Q: The target is D,D-heptose 1,7-bisphosphate phosphatase from Candidatus Pelagibacterales.

Target sequence: MKKKNKNKIQAVFLDRDGTINYDSGYTHKFSNFKFRPKVIDGLRFLSKKNFLIFIVTNQAGIAKGKFKLSDLNKLHMKLKEFLKKKNITVNEIQYCPYHPKAIIKKYQKITNLRKPGNLMIKNILKKWNVDLKRSFMLGDMPSDKLAAKRSNLYFEYVKSNFLQQVKKIEKKISNY

Starting nanobody, numbered sequentially along the chain: EVQLVESGGGLVQAGGSLRLSCVASGITIRNSLLAWYRQPPGNERDWVATIEGTLLDYADSVKGRFTVSRDNAKNTLYLQMNSLEPEDTATYYCWDNDEEIWGQGTLVTVSS

Co-folded model of the target and the binder:
Amino acid sequence: MKKKNKNKIQAVFLDRDGTINYDSGYTHKFSNFKFRPKVIDGLRFLSKKNFLIFIVTNQAGIAKGKFKLSDLNKLHMKLKEFLKKKNITVNEIQYCPYHPKAIIKKYQKITNLRKPGNLMIKNILKKWNVDLKRSFMLGDMPSDKLAAKRSNLYFEYVKSNFLQQVKKIEKKISNY
Amino acid sequence: EVQLVESGGGLVQAGGSLRLSCVASGITIRNSLLAWYRQPPGNERDWVATIEGTLLDYADSVKGRFTVSRDNAKNTLYLQMNSLEPEDTATYYCWDNDEEIWGQGTLVTVSS
Repeated sequence: MKKKNKNKIQAVFLDRDGTINYDSGYTHKFSNFKFRPKVIDGLRFLSKKNFLIFIVTNQAGIAKGKFKLSDLNKLHMKLKEFLKKKNITVNEIQYCPYHPKAIIKKYQKITNLRKPGNLMIKNILKKWNVDLKRSFMLGDMPSDKLAAKRSNLYFEYVKSNFLQQVKKIEKKISNY
Repeated sequence: EVQLVESGGGLVQAGGSLRLSCVASGITIRNSLLAWYRQPPGNERDWVATIEGTLLDYADSVKGRFTVSRDNAKNTLYLQMNSLEPEDTATYYCWDNDEEIWGQGTLVTVSS
């Protein structure tokens, strides 16, 4: 798919659990969604710098029967609303509900949608005119790094001071 | 049932070496994406090293000192830790990405 001669937009691709929020295992209620330190401040900084903000998350809890797709959709709706009130727009959330060993048959699947496959990132790139050279991914798992690598995205493992980390990355990529 | 069991932790003086083992049961690890993490006292779990096929990757803080490997015949993941520093003190965990499971952890204490 060829993009026309338009200015591309810088973006951040974020894993969810362990990156944006503390990973409490099968997080599916907003009341249990606890932001990691400085994440909101960092996302606001990126929004002010005109970054598109994307979330790409494996959610095998659906496949393992720990919660329903409707629970995930409700959580993500509340997350987007909460961040919007803080002047942060999450442009798209991609999730993978599949797992090869799913208990629920319709979610039993081997697929590149599940990280370390990069199909969630590719789906975003089909919809959004992203400038990969000025974009990056943060995650906490090796699967995040491999998904980013397969999409030619700069990757860092998330650090304890999220705000300082994204400021440093933005300064580096603004010189491209 | 799938299990990961770490061993090989202990007390060691700075500059010393330890080899950690992670024995898998209920799965074969031959083609798995496997990783080592560590949790320093009072801190969050940090990524240390990854192996997928022949691809190896290390955190900057351990690069050149730690080596990840596996023995498919023994279904075991290893972490060779050399030139240990007090900052390496942590509980070390192995992770299997395909099964999404953690081991129980093994404590490494590095004294100055």

A: Every structure and binding outcome here is predicted by modeling, not measured.

Q: L33K/D98A changes the binder's CDR1 and CDR3, where neither old residue has a reliable contact. Is it predicted to mature affinity?

A: No, predicted affinity erodes. Neither the starting design nor the mutant docks convincingly, so contacts cannot explain the drop.

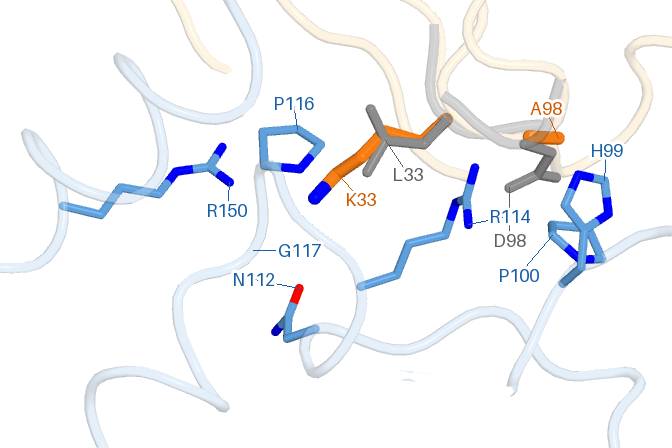
L33K/D98A near target H99, R114 and P116, with the old binder laid onto the new pose; old side chains are gray, new ones orange and target residues blue. Throughout, dashed lines are the polar contacts of just the one model drawn; the description keeps to bonds found in a majority of the models.

Q: T50W/N97Y puts aromatics in place of polar CDR2 and CDR3 residues with no known partners. Is that a predicted gain, loss or neutral change?

A: A loss. Large rings offer more surface to bury, but the model finds no settled place for this binder.

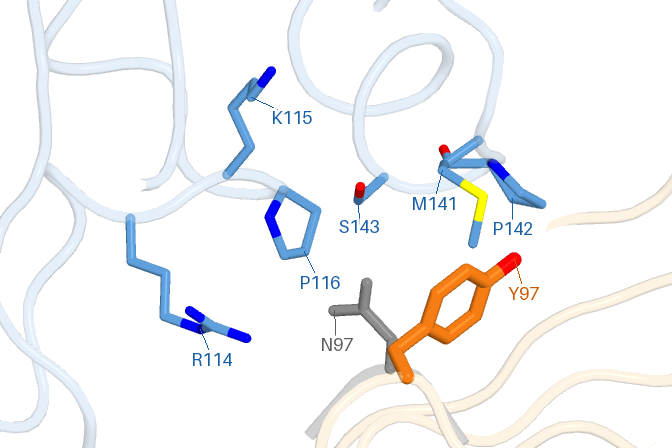
N97Y with target R114, M141, P142 and S143.

Q: L33H/D98E returns to the first pair of positions, still without established contacts. Is it a predicted improvement or regression against the parent sequence?

A: A regression. The binding mode stays uncertain and offers no structural reason.

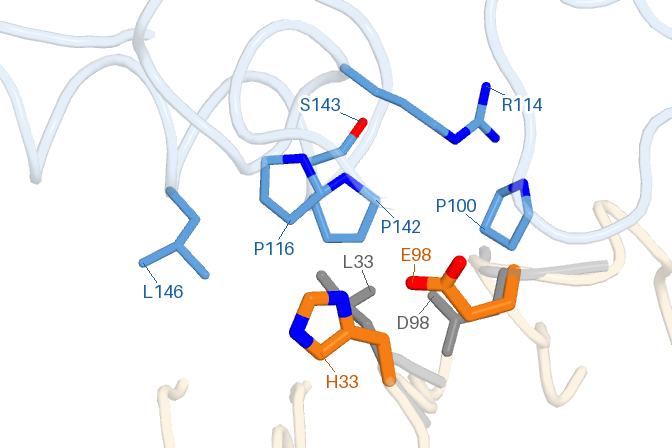
L33H/D98E with target R114, P116, P142 and L146.

Q: W95Y/N97M alters two CDR3 residues whose partners are undefined. Would it be expected to mature affinity?

A: No, modeled affinity falls. This mutant also lacks a trustworthy placement, so the starting design remains the parent sequence.

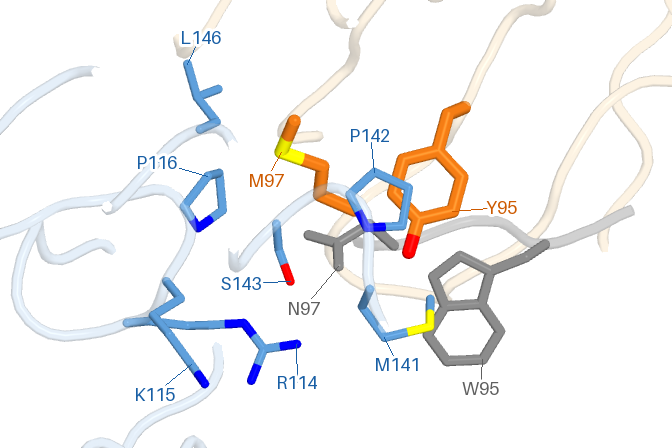
W95Y/N97M with target R114, M141, P142 and S143.

Q: I27Q/E52W makes a CDR1 position polar and a CDR2 position aromatic. Neither old residue has a dependable contact. Which label does the prediction give?

A: Gain, and a large one. A defined complex appears, with binder Q27 hydrogen-bonding to target K101 and binder W52 resting against target P116 and L146. An amide can accept a hydrogen bond from lysine, which isoleucine cannot, and an indole suits a nonpolar patch better than a carboxylate does. Either or both could be responsible. I27Q/E52W becomes the parent sequence.

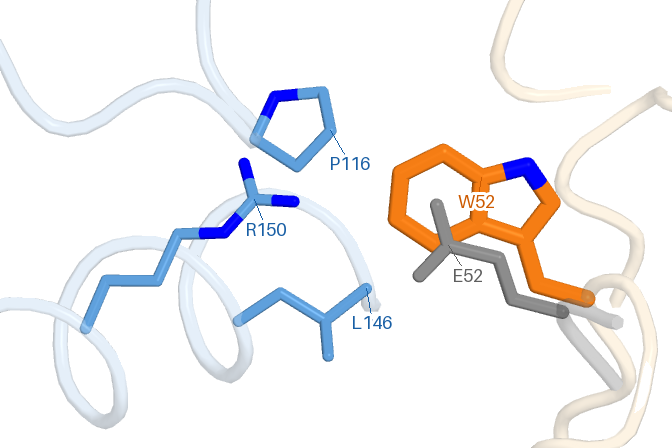
E52W with target P116, L146 and R150.

Q: Binder N97 now hydrogen-bonds to target S143 and, through its backbone, to target R114. Binder E100 forms a salt bridge with that arginine. How does N97D/E100D compare in predicted binding?

A: It is a large regression, and the defined complex disappears. Both mutations look conservative, but aspartate at 97 trades a hydrogen-bond donor for a charge, while at 100 it may be too short to reach the arginine.

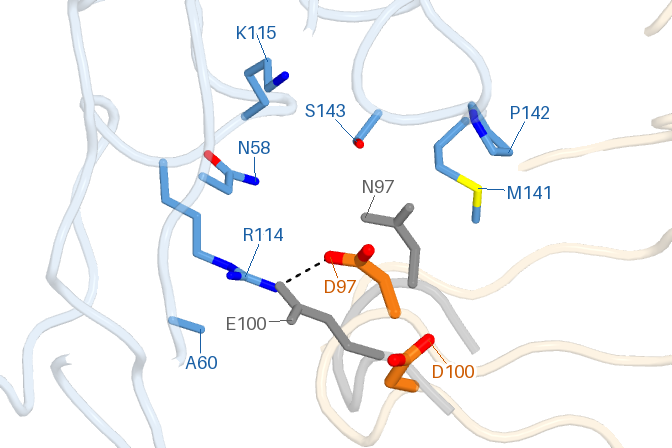
N97D/E100D with target N58, R114, M141 and S143.

Q: In CDR2, binder D57 pairs with target K145, while the backbone of binder D98 hydrogen-bonds to target H99. Does D57G/D98E mature affinity in the model?

A: No, predicted affinity erodes sharply and the docking becomes unreliable. Glycine cannot form the salt bridge and may loosen the loop, though D98E could share the blame.

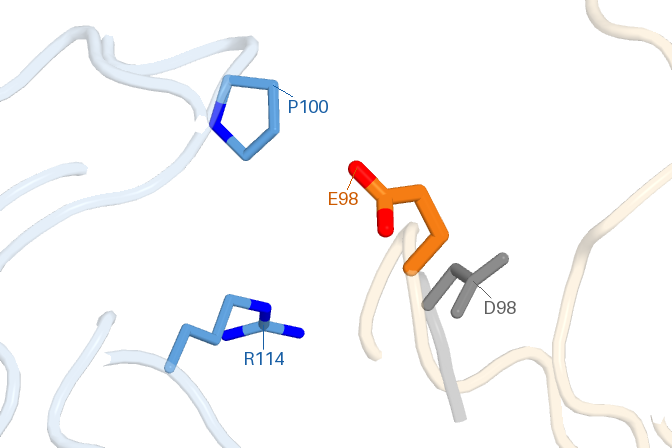
D98E with target P100 and R114.

Q: Binder W95 lies against target M141 and P142, and binder N97 has its bonds to target R114 and S143. Is W95D/N97F a computed gain, loss or neutral change?

A: A large loss, with no credible complex. Burying aspartate against methionine and proline would probably be costly, and phenylalanine cannot replace the asparagine's side-chain hydrogen bond.

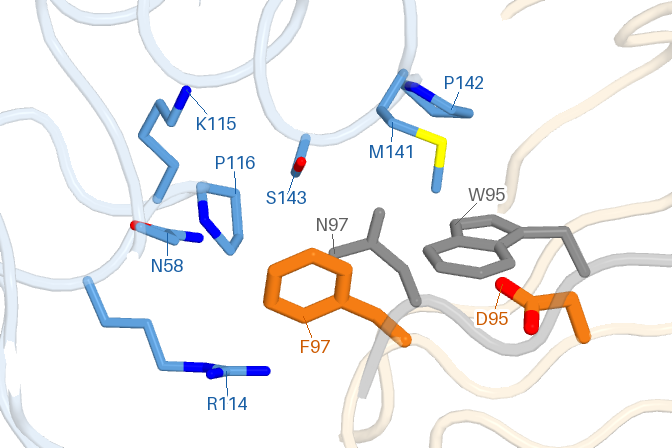
W95D/N97F with target R114, M141, P142 and S143.

Q: D98L/E100M replaces two binder acids, one bonded through its backbone to target H99 and the other paired with target R114. Does the model favor it over the parent sequence?

A: No, it is a severe regression, and the placement becomes uncertain. Methionine cannot make the salt bridge, and removing two negative charges plausibly weakens attraction to this basic part of the target.

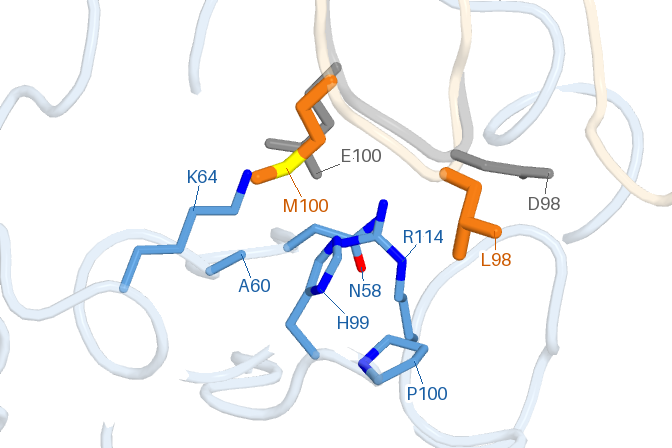
D98L/E100M with target K64, H99 and R114.

Q: W95L/E99D shrinks two CDR3 side chains. Binder W95 touches target M141 and P142. Binder E99 lies along target K101, forms a salt bridge with it, and makes a backbone hydrogen bond to target K64. Is this predicted to mature affinity?

A: Yes, predicted affinity matures. L95 keeps the M141 contact and D99 keeps both interactions with K101, though the P142 contact and K64 bond go. Binder N97 gives up its bond to target R114, but now touches target M141 and adds a hydrogen bond to the backbone of target S143. The smaller side chains may let the loop settle more snugly, although neither can be credited alone. Both carry forward into the parent sequence.

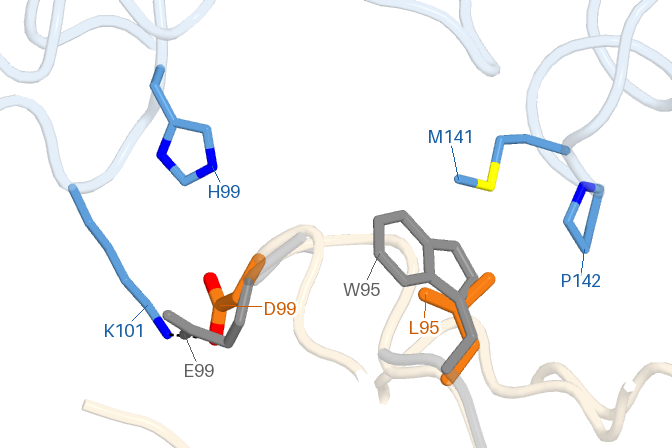
W95L/E99D with target H99, K101, M141 and P142.

Q: Binder A35, in CDR1, only grazes target P142, and binder E100 still pairs with target R114. What is the predicted label for A35Q/E100L?

A: Loss, by a wide margin, with no dependable binding mode. Leucine removes the charge pair, and glutamine may crowd the space beside the proline. Together with the aspartate and methionine mutants, this suggests that position 100 needs both charge and reach.

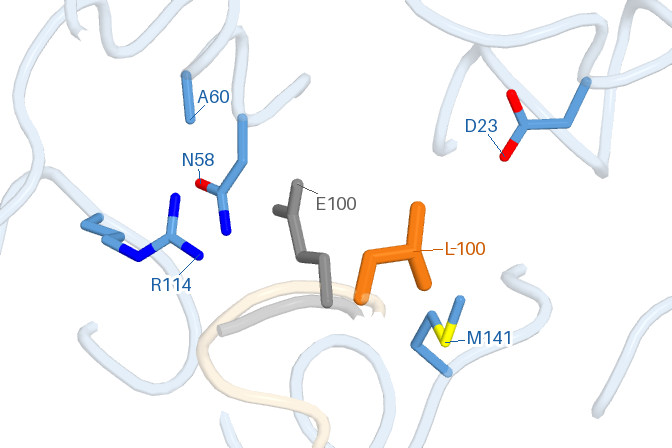
E100L, with the mutant laid onto the earlier design's pose, near target D23, N58 and R114.

Q: Binder L55, in CDR2, leans on target L146, and binder D99 pairs with target K101. Is L55I/D99E a predicted improvement or regression?

A: Neither; it performs on par. I55 has no consistent contact, while E99 holds on to K101 and recovers the backbone bond to target K64. The changes may offset each other, or both may matter little. The parent sequence keeps L55 and D99.

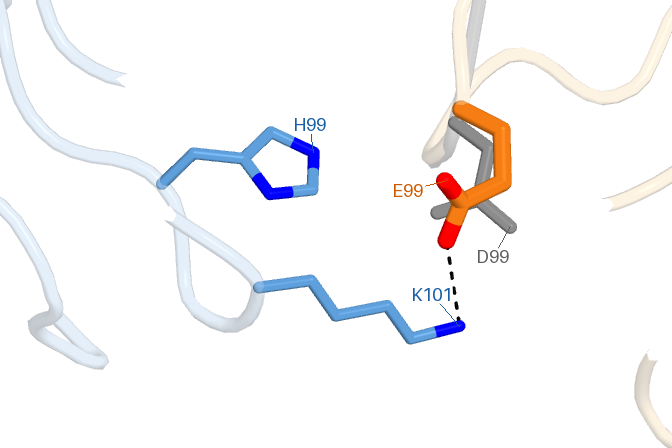
D99E with target H99 and K101.

Q: Binder T50 sits against target P142, and the backbone of binder D98 now bonds to both target H99 and R114. Would T50L/D98N count as affinity-maturing in the model?

A: No, predicted affinity erodes. Both positions keep their contacts, and new ones appear: binder L33 with target P116, binder L95 with target P142, and a hydrogen bond from binder W47 to target Y157. However, binder E100 loses its salt bridge to R114, which may outweigh those additions.

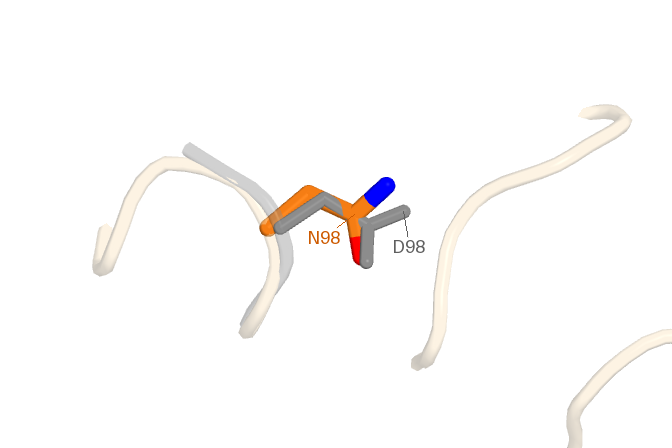
D98N, with no target residue close enough to be drawn.

Q: Binder L95 and N97 both touch target M141, and N97 hydrogen-bonds to the side chain and backbone of target S143. How does the model label L95Q/N97Y?

A: A large loss, and it can no longer place the binder reliably. Glutamine brings a polar group to a nonpolar contact, and tyrosine is probably too bulky to reproduce the asparagine's bonds.

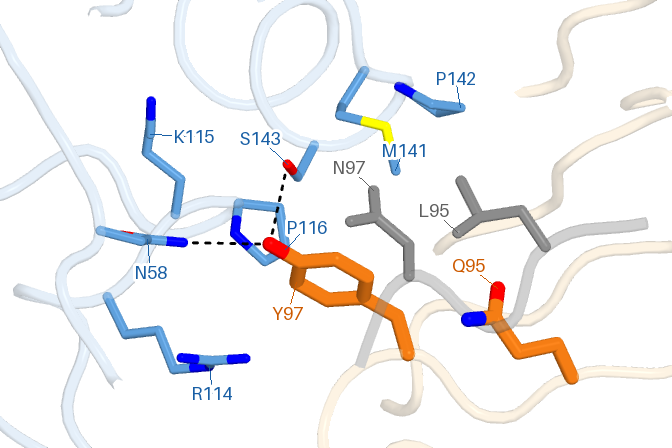
L95Q/N97Y with target R114, M141, P142 and S143.

Q: T50N/D98E changes the binder threonine against target P142 and the aspartate whose backbone bonds to target H99 and R114. Is it predicted to improve on the parent sequence?

A: No, it is a regression. Those contacts survive, and E98 also presses against H99. But binder E100 again loses R114, and now sits near the like-charged target D23. As with T50L/D98N, the likely cost arises at a residue that is not itself mutated.

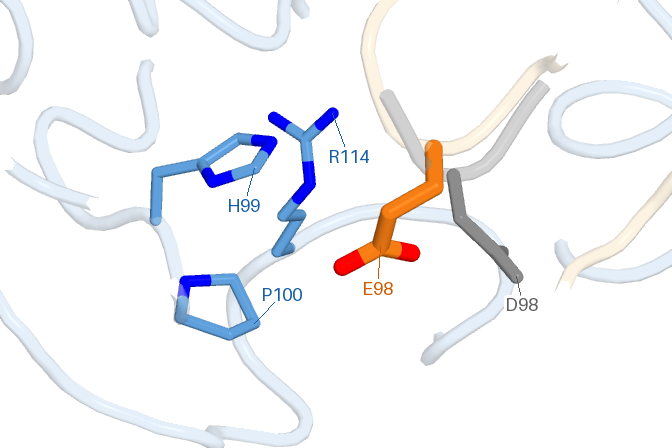
D98E with target H99, P100 and R114.

Q: Which design comes out best overall?

A: I27Q/E52W/W95L/E99D, which has a confidently modeled interface and is predicted to bind far better than the starting design.

Its sequence is: EVQLVESGGGLVQAGGSLRLSCVASGQTIRNSLLAWYRQPPGNERDWVATIWGTLLDYADSVKGRFTVSRDNAKNTLYLQMNSLEPEDTATYYCLDNDDEIWGQGTLVTVSS

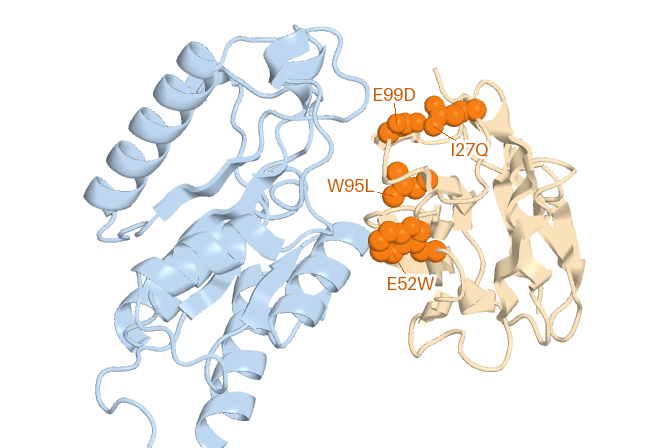
The whole final complex, with the target pale blue, the binder pale orange and side chains that differ from the start as orange spheres.

Q: What does this target want from a binder?

A: The predictions favor nonpolar cover over target P116, M141, P142 and L146. Binder W52 lies against P116 and L146 and also reaches target R150, L33 and T50 meet P142, and L95 meets M141. Framework residues contribute too, with Y37 on target P142, W102 on M141 and W47 on Y157.

Around that patch, they favor acids facing the target's basic residues: binder E100 with R114, D57 with K145, E44 with R36, and either acid at 99 with K101. Amides supply hydrogen bonds, from binder Q27 to target K101 and from binder N97 to target S143.

They disfavor shortening or neutralizing E100, putting polar or charged residues at 95, and replacing N97 or D57. Even a modest mutation at 98 accompanies poorer predicted binding. Since all mutations come in pairs, these single-position preferences remain inferences, but added contacts do not appear to compensate for losing the E100 salt bridge to target R114.